The target is a carboxymuconolactone decarboxylase-like domain-containing protein from Actinomycetes.

Target sequence: MTARMKNPASYFPDAQTVLPTLGQIPRDKGVDDETLELLHFRVSQINGCGWCLDFARRSIEKAGTGFEKYAVLPGWREATVFSDPQRAALALAEAMTRIADRPDAVDDAIWAEAEKHWSEEQLAAIVLWVATTNFYNRLNVTVKQVPGTW

Starting binder sequence: SEEVEEARRAVEEVERRIERGEFKDEEEEAEVVKDALDFVFNVWMMLYLSPLYSKADKEEAKEAFRELKKFLEKVKDPKVREELKKRIDKVL

Backbone model:
């Protein structure tokens, strides 16, 4: 199996510099790496980005942090391994990923819960991170990027 | 990391082919060099998709760009050479 084309960003030099920068901006804004990875993984699950999930798997293995949280991530509402700030971020990320599915997808209750746990700058970083993750998911899914290839 | 090592091996293979003259013509050389650069850039972009990759992983990936840049002087097509130098310089 091969992708439909090379990564679309690879056709445009400016995209190859802008996109990594965009992915970096929300990091180091007070949101812990585990939360960012959980958000990336959950969004990638929802969008069905096999390439993104395989890459995340490699990163998790390298970090040596274990897969317990990721194995139960789709059931995070019932799981006991996520902190309240992580749960608020996950609810926000899921709603953002499904904004086309219903009006007012990111409703006031979701936002209010996120505000209880994250500062304004942290929320801006989370929103940007989740939007960027959705952007990368769309690139990879659209061209059927094969997991483990580049 | 494994991903960075893959990028380095791809660069090394292209370098060997350039040194040995293993291209049919300048067009094939340009395509193979562009493909290697795209591969290295894809690895670079991936390092920003996961917060679990360290600053050291990113620096190691930059070394692959530096190696490729050094061998761009051997690329015969001056338009390809300058285009690819500009792409690398934006990362470094």
């Amino acid at each position: 199996m091969t992708a439909r084309m090379k990564n679309p960003a690879s056709y445009f030099p400016d995209a190859q510099t802008v996109l990594p920068t965009l992915g970096q901006i929300p990091r180091d804004k007070g949101v812990d790496d585990e939360t960012l990875e959980l958000l990336h993984f959950r969004v990638s699950q929802i969008n069905g980005c096999g390439w993104c999930l395989d890459f995340a798997r490699r990163s998790i293995e390298k970090a040596g942090t274990g897969f317990e949280k990721y194995a139960v991530l789709p059931g995070w509402r019932e799981a006991t391994v996520f902190s309240d700030p992580q749960r608020a971020a996950l609810a926000l990320a899921e709603a953002m990923t499904r904004i086309a599915d219903r009006p007012d997808a990111v409703d006031d209750a979701i936002w209010a819960e996120a505000e209880k746990h994250w500062s304004e700058e942290q929320l801006a970083a989370i929103v940007l991170w989740v939007a960027t993750t959705n952007f990368y998911n769309r690139l990879n899914v659209t061209v059927k990027q094969v997991p483990g290839t580049w | 990391s494994e991903e960075v090592e893959e990028a380095r091996r791809a660069v090394e293979e292209v370098e060997r082919r350039i040194e040995r003259g293993e291209f049919k013509d300048e067009e094939e050389e340009a395509e193979v060099v562009k493909d290697a650069l795209d591969f290295v850039f894809n690895v670079w972009m991936m390092l920003y998709l996961s917060p679990l990759y360290s600053k050291a992983d990113k620096e190691e990936a930059k070394e692959a760009f530096r190696e490729l840049k050094k061998f761009l002087e051997k690329v015969k097509d001056p338009k390809v050479r300058e285009e690819l130098k500009k792409r690398i310089d934006k990362v470094l």

All structures and binding outcomes described here are computed predictions, not measurements.

The first step, F39->L + L49->K, is expected to reduce affinity. In the starting design, which serves as the reference, F39 rests against the target's W150 and L49 against its Y136. The mutant cannot be placed reliably on the target. A charged lysine may be costly beside an aromatic ring, but the two mutations cannot be judged separately, and neither is kept.

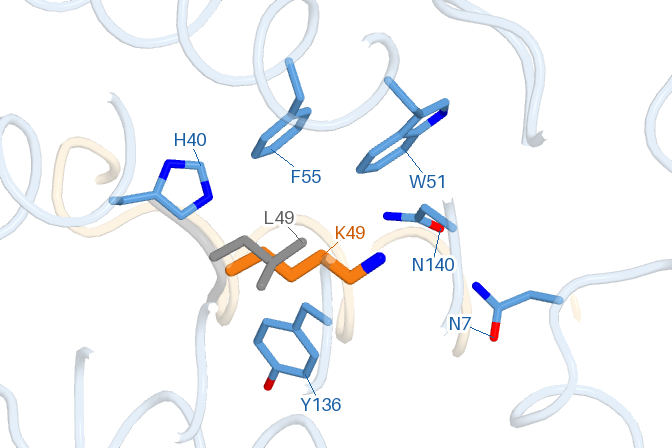
L49->K, with the old side chain in gray, the new one in orange and target residues, including H40, W51, F55 and Y136, in blue. The close-ups each come from a single predicted structure, whose polar contacts are dashed; a bond that most other predictions lack is treated as absent in the text.

With D38->V, predicted affinity falls. The binder's D38 forms a salt bridge with target K6 and touches S10, whereas the valine variant has no dependable docked structure. Valine cannot pair with a lysine's charge, which plausibly explains the result. D38 stays.

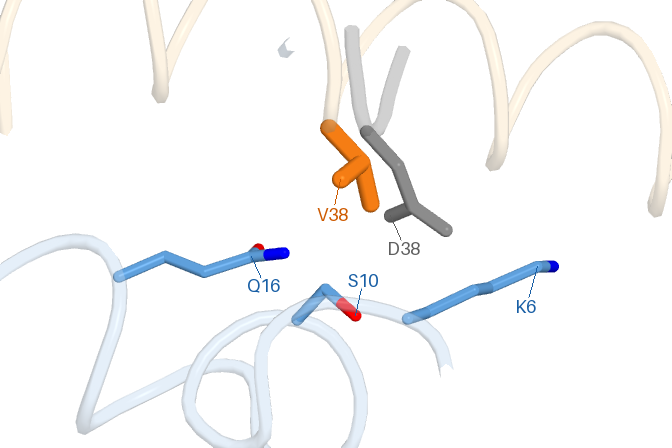
D38->V beside target K6, S10 and Q16.

K34->R + L49->Q is predicted to boost binding. Binder position 34 has no lasting target contact with either residue. Q49 retains the leucine's contact with target Y136, reaches W51 and F55, and adds a hydrogen bond involving backbone with H40. Elsewhere, binder M45 trades target L19 for Q16, P51 settles against target R27, and K90 leaves target T17. A neutral, polar side chain may suit position 49, though its effect is not isolated. The pair becomes the new reference.

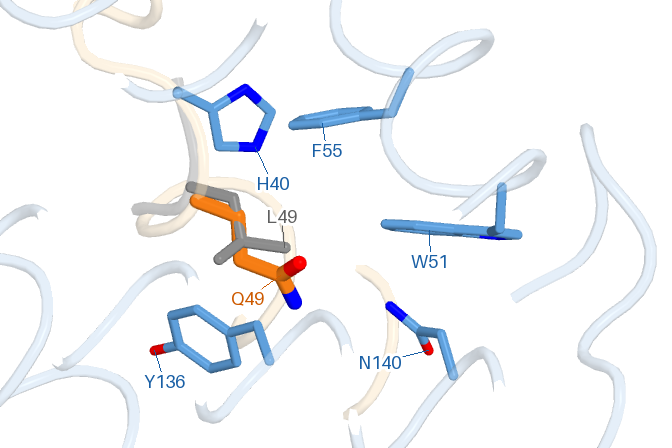
L49->Q among target H40, W51, F55 and Y136.

R87->L is expected to be a much weaker binder. R87, in the binder's fourth helix, lies against target P13 and hydrogen bonds to Q16. With leucine, the binding mode becomes uncertain. Leucine is shorter and has no side-chain hydrogen bond donor, so reach and polarity probably matter here. The arginine is retained.

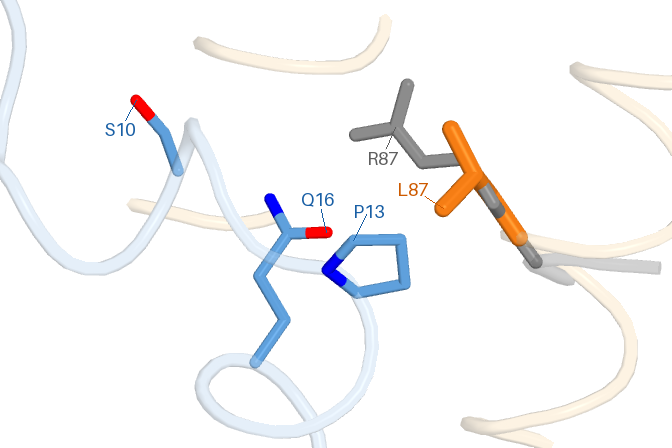
R87->L near target S10, P13 and Q16.

Predicted affinity drops sharply with D35->W + S50->R. In the reference, D35 has no persistent partner on the target, while S50, in the loop after the second helix, hydrogen bonds to target E37 and S59 and touches F55. No trustworthy complex emerges for the mutant. Arginine may be too large for the serine's niche, although the tryptophan could also be responsible. Both are discarded.

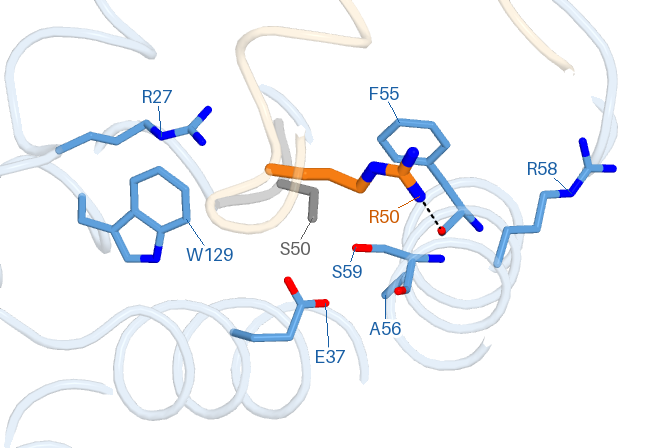
S50->R surrounded by target R27, E37, F55 and S59.

M46->A is expected to enhance affinity greatly. In the binder's second helix, alanine touches the same target aromatics as methionine did: W51, F55 and W150. Binder E3 gains contact with target F55, E6 forms a salt bridge with R58, and L52 makes a backbone hydrogen bond with K62. Meanwhile, binder Q49 loses target W51 and F55, and S50 loses F55. The smaller side chain may let the helix seat more comfortably against the rings. A46 joins the reference.

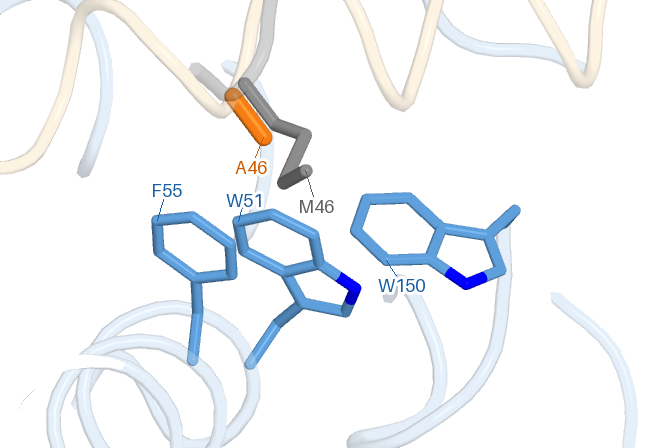
M46->A facing target W51, F55 and W150.

Y48->H + L52->Y is expected to be a stronger binder. H48 stays on target P20 but gives up Q24. In the loop, Y52 preserves the leucine's contacts with target E37, S59, I60, K62 and A63, extends to D33 and hydrogen bonds to Y70. Binder M45 loses target Q16, and Q49 loses its bond to H40. A ring with a polar tip seems well matched to this partly polar patch, though the histidine may also contribute. Both mutations are carried forward.

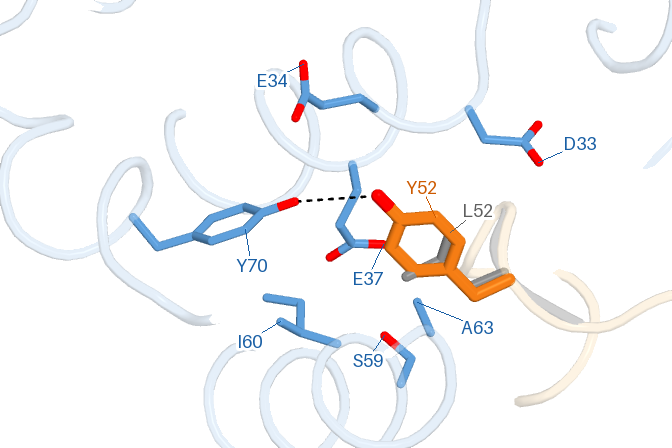
L52->Y with target D33, E37, S59, I60, A63 and Y70.

E3->Y is predicted to diminish binding. Like the glutamate, tyrosine lies against target F55, R58 and W150, but it cannot form the salt bridge with R58. The binder's E2 takes up that pairing, N42 meets target W150, and S50 gains a backbone hydrogen bond with R27. These additions apparently do not make up for losing the charge at position 3, so E3 remains.

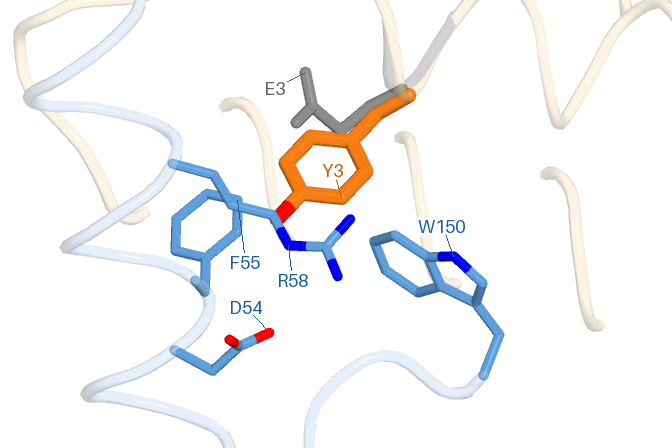
E3->Y next to target F55, R58 and W150.

Predicted affinity also falls with M45->Y. The binder's methionine sits against target A9 and P20. Tyrosine keeps P20 and exchanges A9 for N7, L19 and Y136, while binder A46 picks up target W51. The wider set of contacts does not explain the decline; perhaps a flexible, nonpolar chain fits better than a rigid ring. The reference is unchanged.

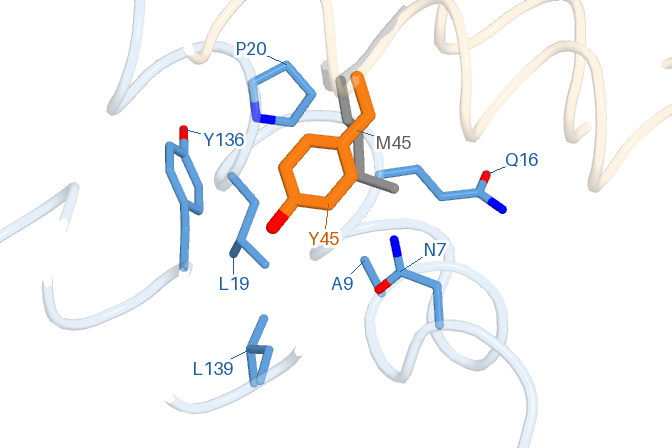
M45->Y among target N7, A9, L19, P20 and Y136.

M45->R + S50->N is expected to reduce affinity. R45 touches target L19 and P20 but leaves A9. N50 maintains the serine's hydrogen bonds to target E37 and S59, adding contact with F55 and a backbone hydrogen bond with R27. Binder L47 also bonds to R27, and H48 reaches target Q24. A charge on the nonpolar patch around position 45 may outweigh these gains, but the asparagine could share the cost. Neither is adopted.

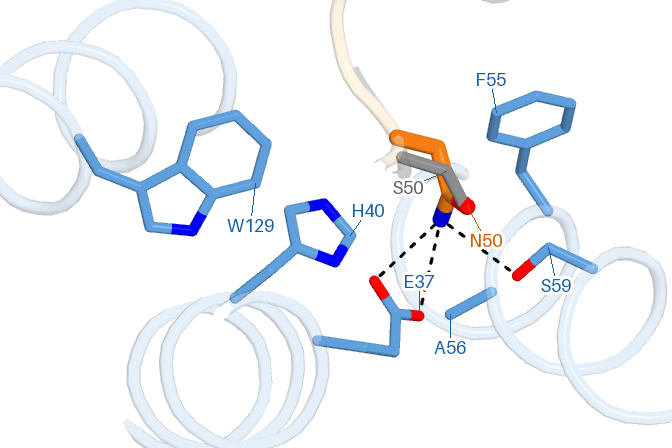
S50->N near target E37, H40, F55 and S59.

V43->A + Y52->A is predicted to diminish binding severely. A43 still touches target W150. A52, however, reaches only target S59 and K62, losing D33, E37, I60, A63 and the hydrogen bonds to K62 and Y70. Binder Y53 also slips off target S59. Small gains appear at binder N42, A46 and S50. Emptying the space that Y52 filled is the likeliest cause, though the change at 43 may add to it, and the pair is dropped.

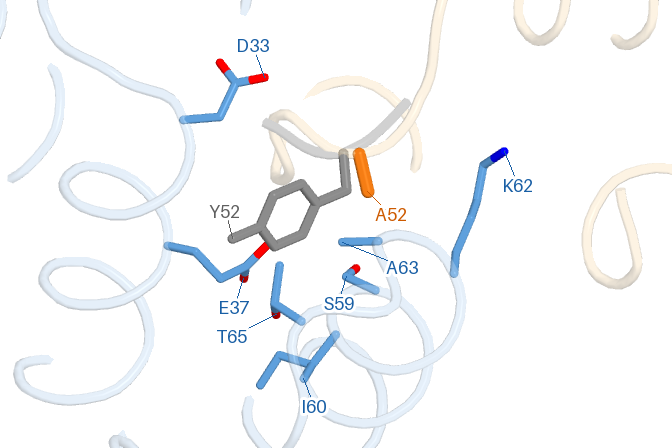
Y52->A with target D33, E37, S59, I60, K62 and A63.

D38->V + Y52->F is expected to be a weaker binder. V38 touches target S10 but has no salt bridge to K6. F52 reproduces the tyrosine's contacts except the hydrogen bond to target Y70, and binder M45 regains target Q16. Since D38->V was already unfavorable alone in the starting design, this step cannot establish what the tyrosine hydroxyl is worth. The reference keeps D38 and Y52.

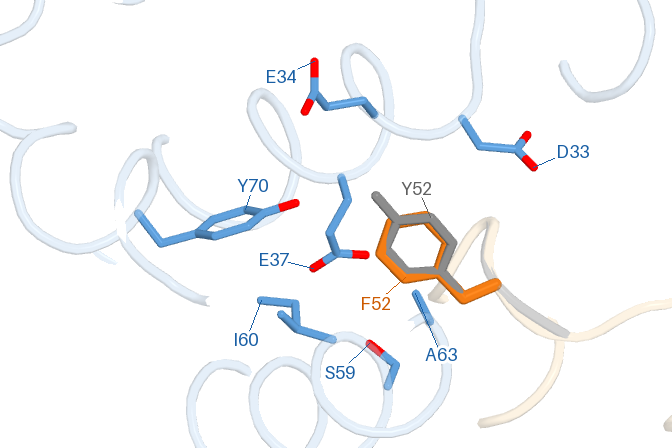
Y52->F beside target D33, E37, I60, A63 and Y70.

F39->Q leaves predicted affinity essentially unchanged. Glutamine leans on target W150 as phenylalanine did, which suggests that this contact does not require an aromatic ring from the binder. With no clear advantage to the mutation, F39 stays.

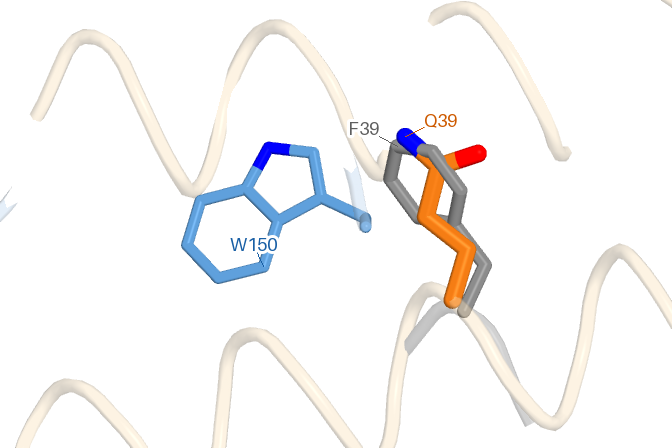
F39->Q against target W150.

With F39->L + A46->Y, predicted affinity falls. L39 holds the contact with target W150. Y46 keeps target F55 and W150, adds W51 and Y136, and hydrogen bonds to N140. Binder S1, N42 and Q49 gain contacts too, but S50 loses its hydrogen bond to target E37. Given the tolerance for glutamine at 39 and the preference for alanine over methionine at 46, the tyrosine's bulk is the more probable cause. Neither mutation is retained.

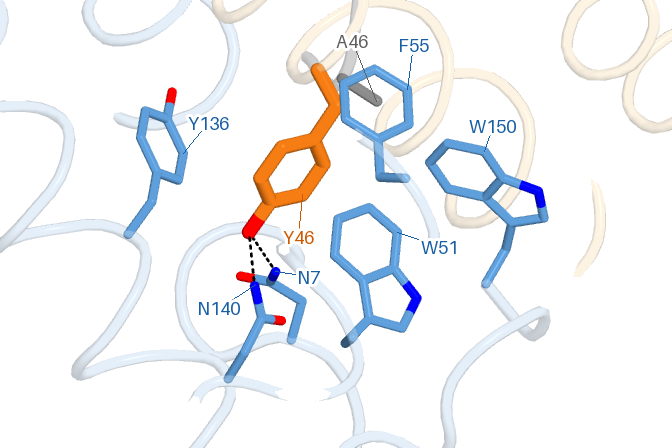
A46->Y among target W51, F55, Y136, N140 and W150.

E3->Q is expected to reduce affinity. Glutamine remains against target F55 and W150 but loses R58 altogether. Binder E2 again pairs with R58, N42 touches target W150, and Y53 hydrogen bonds to target S59. Because glutamine is nearly the shape of glutamate, this result, together with E3->Y, points to the negative charge as the useful feature. E3 is kept.

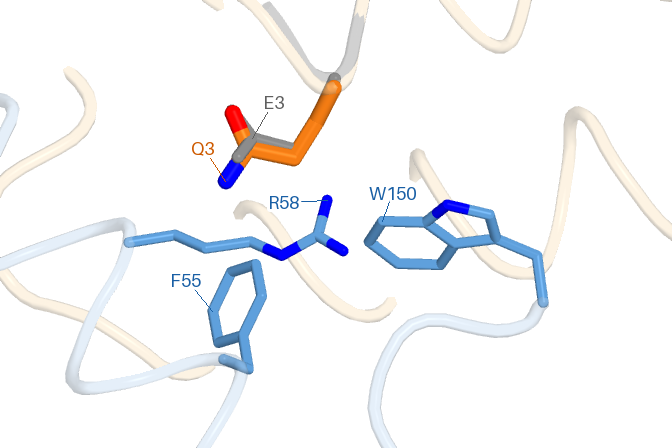
E3->Q beside target F55, R58 and W150.

The best design carries K34->R + M46->A + Y48->H + L49->Q + L52->Y. It is expected to be a much stronger binder than the starting design, and its interface is predicted with confidence.

Final binder sequence: SEEVEEARRAVEEVERRIERGEFKDEEEEAEVVRDALDFVFNVWMALHQSPYYSKADKEEAKEAFRELKKFLEKVKDPKVREELKKRIDKVL

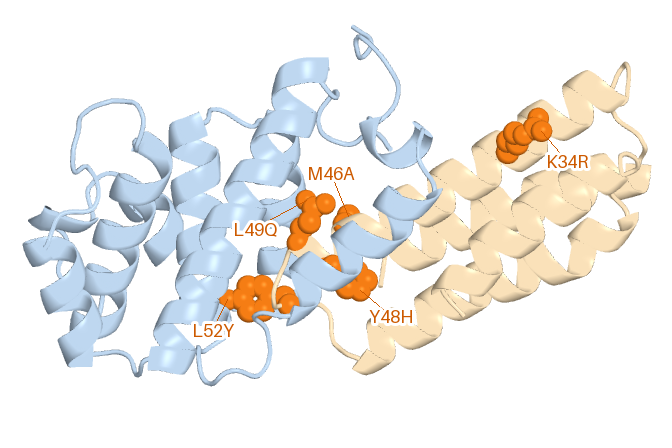
The whole final complex, with the target in pale blue, the binder in pale orange and side chains that differ from the start as orange spheres.

Against this target, the predictions favor a binder whose second helix fits closely without crowding. That means a small residue at 46, facing target F55 and W150, and methionine rather than tyrosine at 45, against target A9 and P20. Neutral glutamine at 49, beside target Y136, and histidine at 48 both belong to favorable pairs, while position 39 accepts phenylalanine or glutamine.

In the following loop, the predictions favor a small hydrogen-bonding serine at 50, for target E37 and S59, and a large residue at 52, with tyrosine spanning the patch from target D33 to Y70. Most of this evidence comes from paired mutations and is less certain. Binder P51 and Y53 also make broad contacts but are untested.

Around these, the favored polar partners are glutamate at 3 for target R58, aspartate at 38 for target K6, and arginine at 87 for target P13 and Q16. The predictions argue against removing these side chains, adding bulk at 46 or shrinking 52, and more tentatively against positive charges at 45, 49 or 50. Extra contacts alone are a poor guide, since several mutants gain them while predicted affinity falls.